# A nanobody against a DUF3052 domain-containing protein

The surface this nanobody covers on its target, a DUF3052 domain-containing protein, is mostly helical, with an adjoining loop and a mix of nonpolar and charged side chains. All structures and outcomes here come from a computational model, so they are plausible predictions that no experiment has checked.

Target sequence: MVDSPLIKKLCIKSGQRMIIINPPVGYMDLLGALPEGVELATELEGTFDFIHLFVQTISELENFAPKVISALKYDGMLWIAYPKRTSKVKTDIYRDVGWDVIENAGLRGVSQIAINDVWSALRFRPAERVGK

Starting nanobody: AVQLQASGGGFVQPGGSLRLSCAASGFTGSLILMGWFRQAPGKEREFVSYIFWRSDKTYYEDSVKGRFTISRDNSKNTVYLQMNSLRAEDTATYYCAAFIRGPSSGQPYLYWGQGTQVTVSS

This is the structural model for those sequences.
Amino acid sequence: MVDSPLIKKLCIKSGQRMIIINPPVGYMDLLGALPEGVELATELEGTFDFIHLFVQTISELENFAPKVISALKYDGMLWIAYPKRTSKVKTDIYRDVGWDVIENAGLRGVSQIAINDVWSALRFRPAERVGK
Amino acid sequence: AVQLQASGGGFVQPGGSLRLSCAASGFTGSLILMGWFRQAPGKEREFVSYIFWRSDKTYYEDSVKGRFTISRDNSKNTVYLQMNSLRAEDTATYYCAAFIRGPSSGQPYLYWGQGTQVTVSS
């Protein structure tokens, strides 16, 4: 089977332990079939290879950030999705606004993708790993 | 072993004040942040406030802004939460949290205290 374009964009790999937090309705259909051996957890317990977090507000981001970063293996895959400026979803997060809590935790944004017409996602890495 | 020793909870009437404290000990490496989460019965544990240890930047949940003040004593690895103008909806178990990066792993981990009850009622 060929991975969906979104699976490739997000770099979801076979055998990973992952969690998707607060996805919008219908997201799993958009994402499609996960690669073989992926364990999709329902609770934020233990350590993850891949965390995919959806937030609409800075307050939500501040609520989840310490918990999510703590649960991610070192330099694991972290995507944080937020509403596009052109969407009708009320938000105070934009590409360049609202990320202080992540950056103060020692992470830096390294790439951005469009998920769909409503959502963008930023990938974060430890600052000491950027360019490596 | 990491220990988070919290105190300062109790019963207070609406409009009153309480001061929580929490001291972190038993770790090596670096303290990234300390702060407070709270959990009311039947609800998820939610962010209240935290402070980054190096930058001294503070963050507050919207409903507590202007009423709660977080501060720290770096020499004691201690965080304080001054809670003023308390309301019935502030009633919860308050958990101290510390985000600590170990010296060899580089991976930060979030540690939790035992919780202290804050009850606001007339």
């Amino acid at each position: 089977m060929v991975d969906s374009p979104l699976i490739k964009k997000l770099c979801i790999k076979s055998g990973q332990r992952m969690i998707i937090i607060n996805p919008p309705v219908g997201y799993m259909d958009l994402l499609g079939a996960l690669p073989e051996g992926v364990e999709l957890a329902t609770e934020l317990e233990g350590t993850f290879d891949f965390i995919h977090l959806f937030v609409q507000t800075i307050s939500e981001l501040e609520n989840f950030a310490p918990k999510v970063i703590s649960a991610l293996k070192y330099d694991g895959m972290l995507w944080i999705a937020y509403p596009k400026r052109t969407s009708k979803v009320k938000t105070d997060i934009y590409r360049d606004v609202g990320w202080d809590v992540i950056e103060n935790a020692g992470l830096r944004g390294v790439s951005q993708i469009a998920i769909n017409d409503v959502w963008s996602a930023l990938r974060f890495r430890p600052a000491e790993r950027v360019g490596k | 072993a990491v220990q988070l020793q919290a105190s300062g909870g109790g019963f207070v009437q609406p409009g009153g004040s309480l001061r929580l404290s929490c001291a972190a000990s038993g770790f090596t490496g670096s303290l990234i942040l300390m702060g407070w989460f709270r959990q009311a019965p039947g609800k998820e544990r939610e962010f209240v406030s935290y402070i980054f240890w190096r930058s001294d930047k503070t963050y507050y949940e919207d409903s507590v802004k202007g009423r709660f003040t977080i501060s720290r004593d770096n020499s004691k690895n201690t965080v304080y939460l001054q809670m003023n103008s308390l309301r019935a909806e502030d009633t919860a178990t308050y958990y101290c949290a510390a985000f600590i990066r170990g010296p060899s792993s580089g991976q930060p981990y979030l540690y939790w205290g035992q919780g202290t009850q804050v009850t606001v009622s007339s």

Numbering is sequential along each chain and follows no antibody scheme. One helical stretch of the target presents E62, N63, P66, K67, I69 and S70, then leads into the L72–Y74 loop. Another presents D100, V101, N104 and A105. The binder meets them with its CDR2 and CDR3 loops and its framework residues F37 and F47. Each variant is built on and compared with the working design, the best one so far.

## The target's loop and helical face

The first edit is Q107Y, in CDR3. The binder's glutamine hydrogen-bonds to the backbone of target L72 and Y74 and rests against K73 and Y74. The variant underperforms in silico, and the model cannot place it reliably. A tyrosine ring probably cannot reproduce the bonds made by a slim, flexible amide.

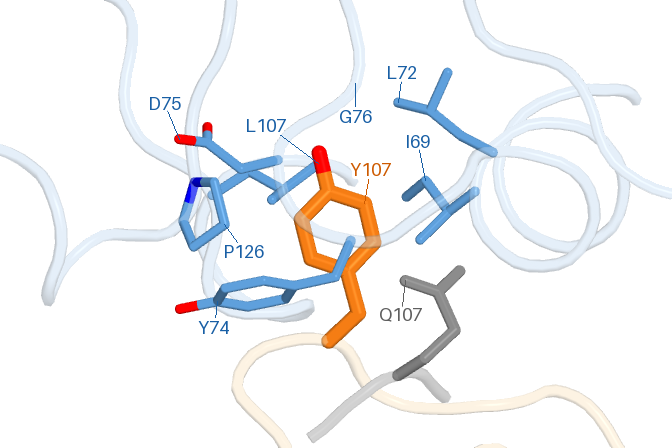
Q107Y is shown near target L72 and Y74, with the old side chain gray, the new one orange and target residues blue. Here and below, any dashes link polar atoms that lie close in one sampled model; only those that persist from model to model count as bonds in the text.

Y50V changes a CDR2 tyrosine that hydrogen-bonds to the backbone of target E62 and lies against P66 and V101. This variant underperforms, with no dependable binding geometry. Valine is shorter and has no hydroxyl, so it likely gives up both the bond and much of the packing.

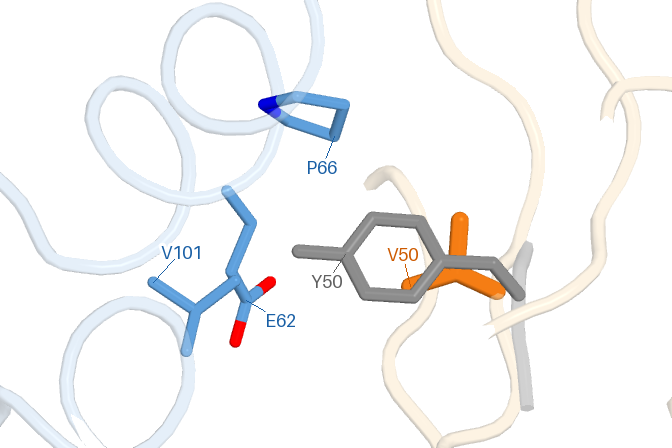
Y50V is shown with target E62, P66 and V101.

In CDR3, L110G removes a side chain that touches target P66 and K67, at a residue whose backbone hydrogen-bonds to S70. The variant outperforms the start by a wide margin in silico and becomes the working design. Glycine only grazes S70, but other contacts shift: binder L33 and F99 gain target P66, and binder K57 gains N104, while F99 leaves I69 and Q107 stops packing against Y74. The benefit may come from letting the binder settle differently.

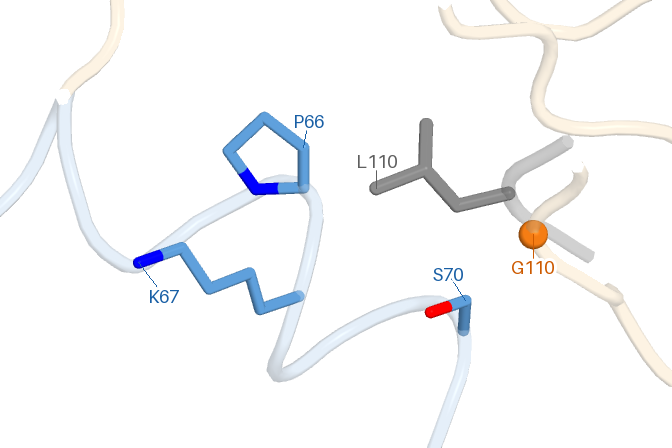
L110G is shown with target P66, K67 and S70.

## CDR3 around target I69, S70 and Y74

P108K replaces a binder proline that sits against target I69 and S70. It underperforms the working design. The lysine merely brushes target T47, and although binder I32 and Y109 gain contacts, framework F47 loses its packing on E62 and its backbone bond to N63. This suggests an unfavorable shift of the whole binder.

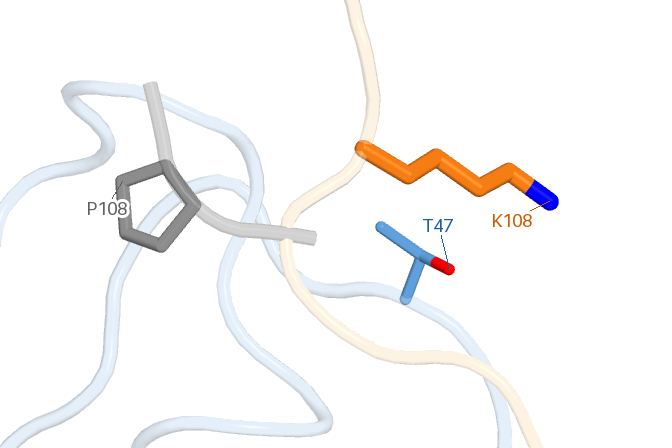
P108K is shown near target T47, with the old binder laid onto the new pose.

F99L exchanges a CDR3 ring that contacts target P66 and S70 for a smaller hydrophobic group. The result is about level, and phenylalanine stays. Leucine touches I69 and S70, while binder P108 loses S70, so an aromatic ring seems dispensable here.

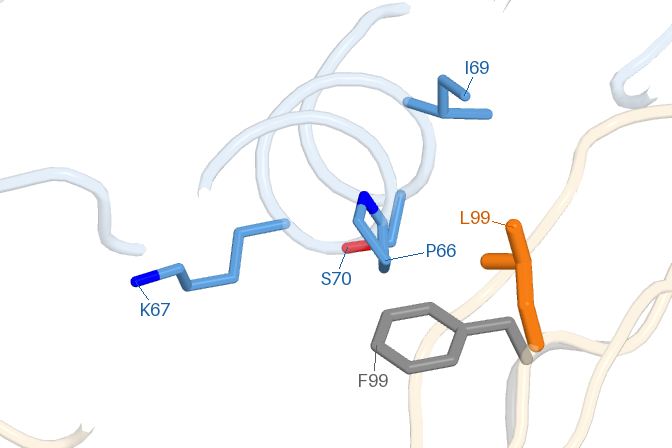
F99L is shown with target P66, I69 and S70.

S105W puts a large ring where a CDR3 serine only skims target Y74. In silico, it underperforms badly. Tryptophan does pack against Y74, but binder Q107 loses its bonds to the backbone of L72 and Y74. The new contact probably displaces more valuable ones.

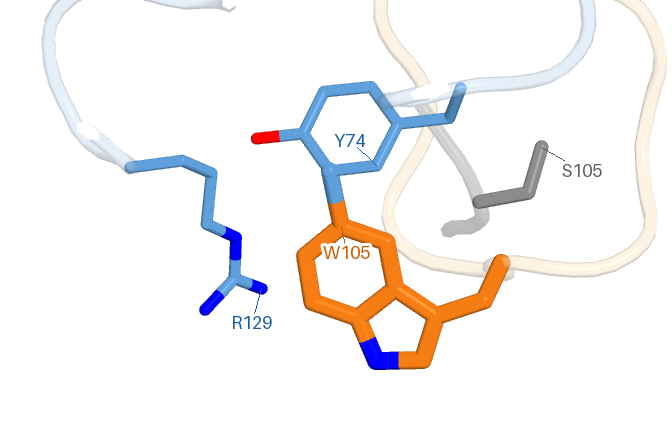
S105W is shown with target Y74 and R129.

P108R returns to the proline beside target I69 and S70. This variant outperforms the working design and is carried forward. Arginine keeps the I69 contact and hydrogen-bonds to the backbone of target A105. Since lysine did not help, the likely advantage lies in the reach and bonding geometry of the guanidinium group, beyond positive charge alone.

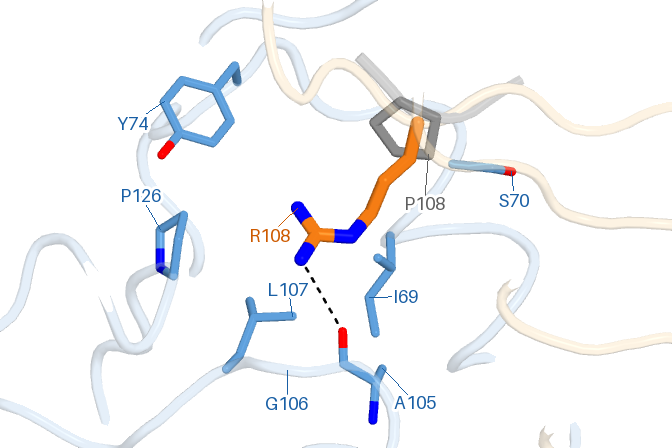
P108R is shown with target I69, S70 and A105.

The next variant combines S55G in CDR2 with S105R and R108K in CDR3. The serines lightly touch target N104 and Y74, respectively, and the arginine engages I69 and A105. Together the edits underperform by a large margin, leaving no trustworthy pose. Losing the arginine's bond may contribute, but no single edit can be blamed.

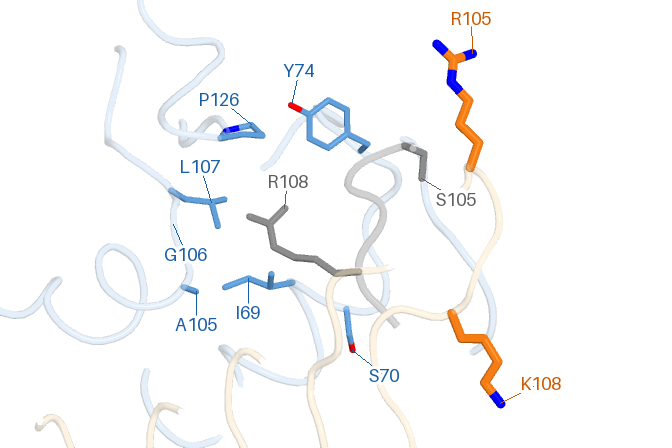
R108K and S105R are shown near target I69, Y74 and A105, with the variant laid onto the earlier design's pose.

G106A adds a methyl group to a CDR3 residue that has little contact with target Y74. The variant heavily underperforms, and its placement is uncertain. The contacts do not explain this; perhaps the loop needs a backbone shape that glycine adopts more easily.

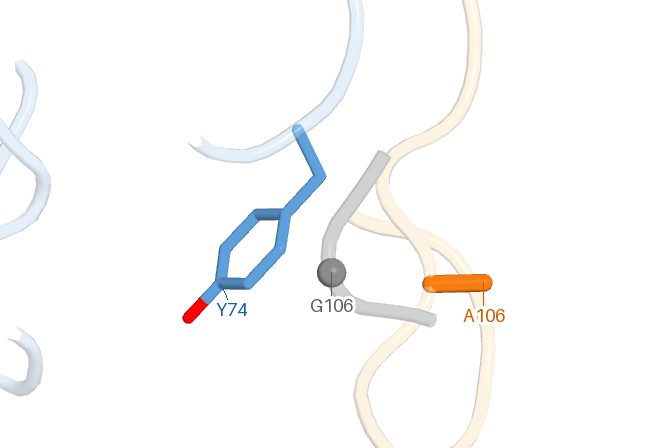
G106A is shown near target Y74, with the variant laid onto the earlier design's pose.

## The helices around target P66 and N104

S55Y enlarges the CDR2 serine at the fringe of target N104. It underperforms in silico. Tyrosine still hardly touches N104, so the added bulk apparently finds no useful partner.

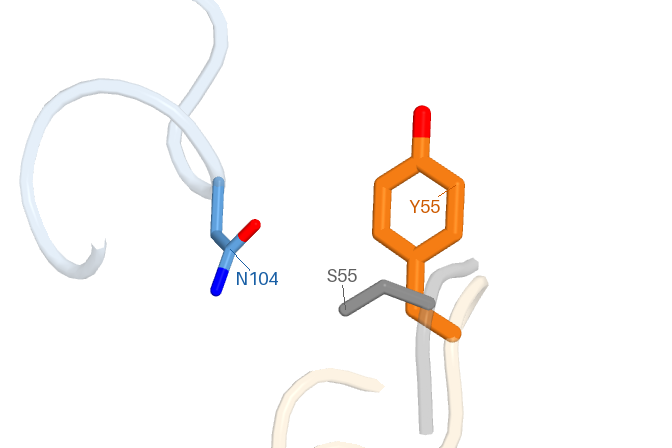
S55Y is shown with target N104.

Y50W alters the binder tyrosine that bonds to the backbone of target E62 and now packs against E62, P66 and V101. The variant underperforms severely, and the model finds no convincing arrangement. With valine also disfavored, this site seems to need tyrosine's particular size and hydroxyl.

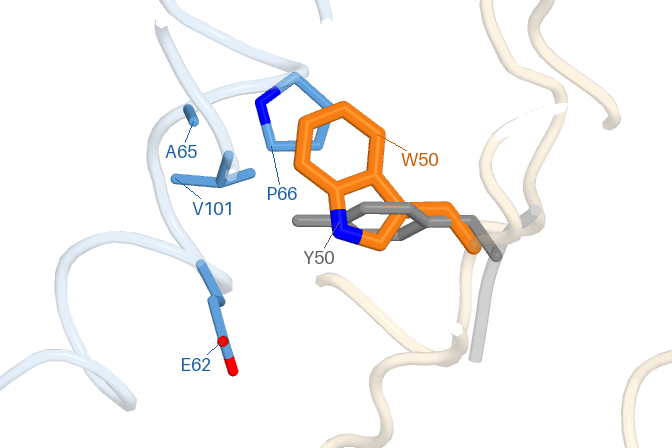
Y50W is shown with target E62, A65, P66 and V101.

F99W enlarges the binder ring lying against target P66 and S70. It underperforms the working design. Yet tryptophan contacts P66, I69 and S70, and hydrogen-bonds to S70 and the backbone of P66. These contacts do not account for the outcome, a reminder that a richer-looking interface need not fare better.

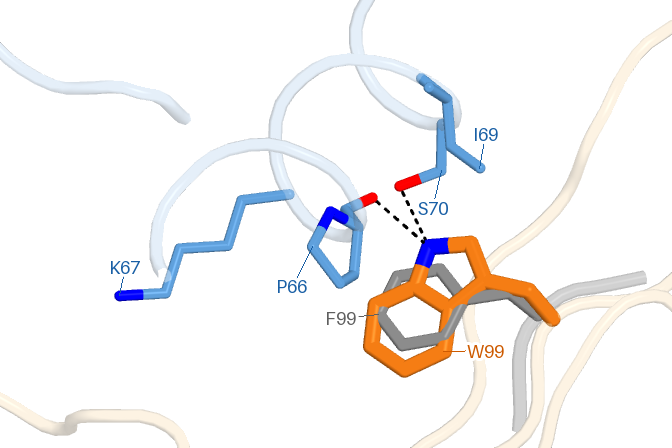
F99W is shown with target P66, I69 and S70.

Y59W replaces a CDR2 tyrosine that rests on target E62 and V101 and hydrogen-bonds to N104. This variant greatly underperforms and cannot be positioned with confidence. The broader indole probably cannot combine that packing with the bond.

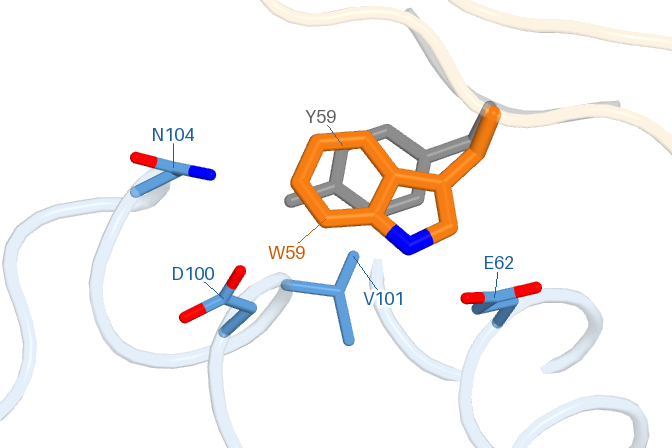
Y59W is shown near target E62, V101 and N104, with the variant laid onto the earlier design's pose.

S55N places an amide where the binder's serine grazes target N104. It outperforms in silico and joins the working design. Asparagine hydrogen-bonds to N104, which suggests that it has a suitable length for a partner that serine and tyrosine both only brush.

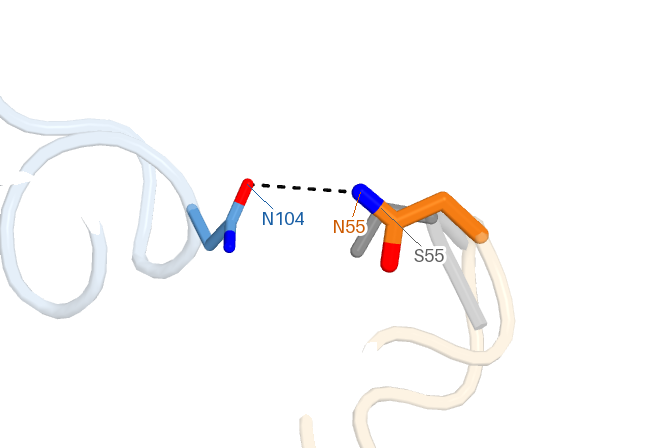
S55N is shown with target N104.

## The CDR2 edge and the base of CDR3

R54K keeps the positive charge of a CDR2 arginine that scarcely reaches target N104. The outcome is essentially unchanged, so the edit is not kept. Lysine makes no lasting target contact, consistent with a peripheral position.

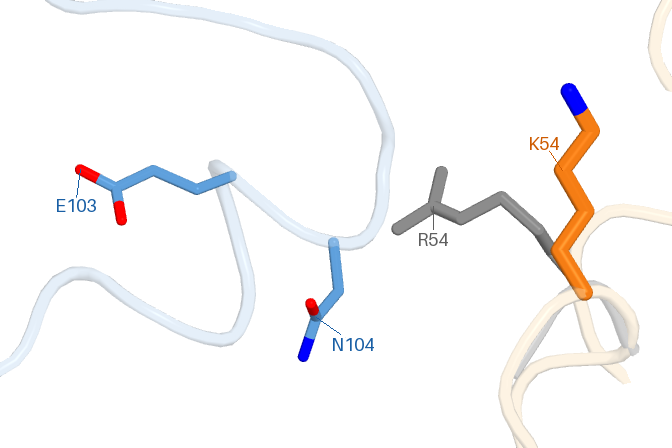
R54K is shown with target E103 and N104.

Another variant combines R54K, F99L and G110L. Beforehand, binder R54 and G110 lightly touch target N104 and S70, respectively, while F99 lies against P66, K67 and S70. The combination outperforms the working design, and all three edits are kept. L110 now covers P66 and K67, L99 touches S70, and K54 has no stable partner. Binder L33, Y50 and W112 lose packing on P66, E62 and K67, respectively.

Removing leucine 110 helped greatly when position 99 was phenylalanine, so the smaller L99 may make room for it. That remains an inference, because G110L is never tested alone and other positions have changed in between.

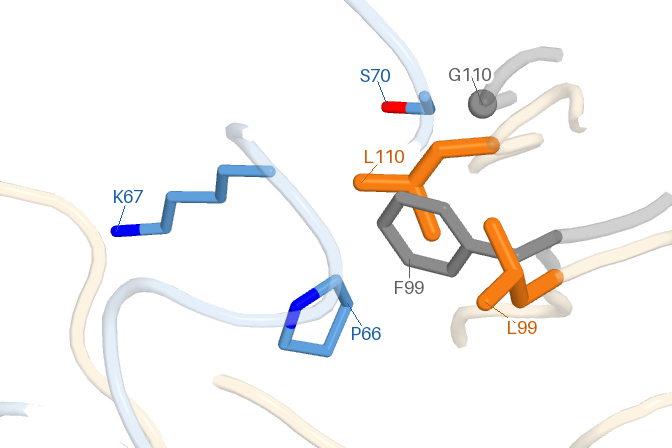
F99L and G110L are shown with target P66, K67 and S70.

## The whole interface

This last variant is the best overall. It differs from the start by R54K, S55N, F99L and P108R, far outperforms it in silico, and has a confidently predicted interface.

Final nanobody: AVQLQASGGGFVQPGGSLRLSCAASGFTGSLILMGWFRQAPGKEREFVSYIFWKNDKTYYEDSVKGRFTISRDNSKNTVYLQMNSLRAEDTATYYCAALIRGPSSGQRYLYWGQGTQVTVSS

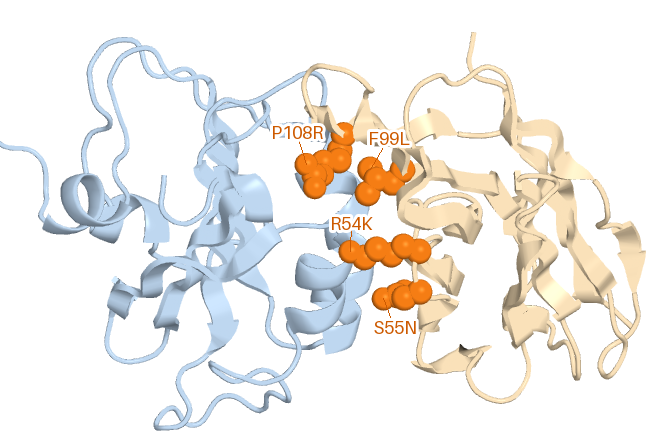
The final complex is shown with the target pale blue, the binder pale orange and side chains that differ from the start as orange spheres.

In CDR2, the predictions favor tyrosines at 50 and 59, which pair hydrogen bonds with packing around target E62 and V101, and asparagine at 55 for target N104. In CDR3, they favor side chains that bond to the target's backbone: glutamine at 107 for the L72–Y74 loop and arginine at 108 for A105, with glycine kept at 106. Binder positions 99 and 110 seem best chosen together, with two leucines in the best design. Binder F37, F47 and F52 add packing, R45 bonds through its backbone to target K67, and R101 forms a salt bridge with target E128, though none of these is varied.

The predictions disfavor valine at 50, lysine at 108, tryptophan at 50, 59, 99 or 105, and tyrosine at 55 or 107. On this surface, they reward well-placed hydrogen bonds over added aromatic bulk.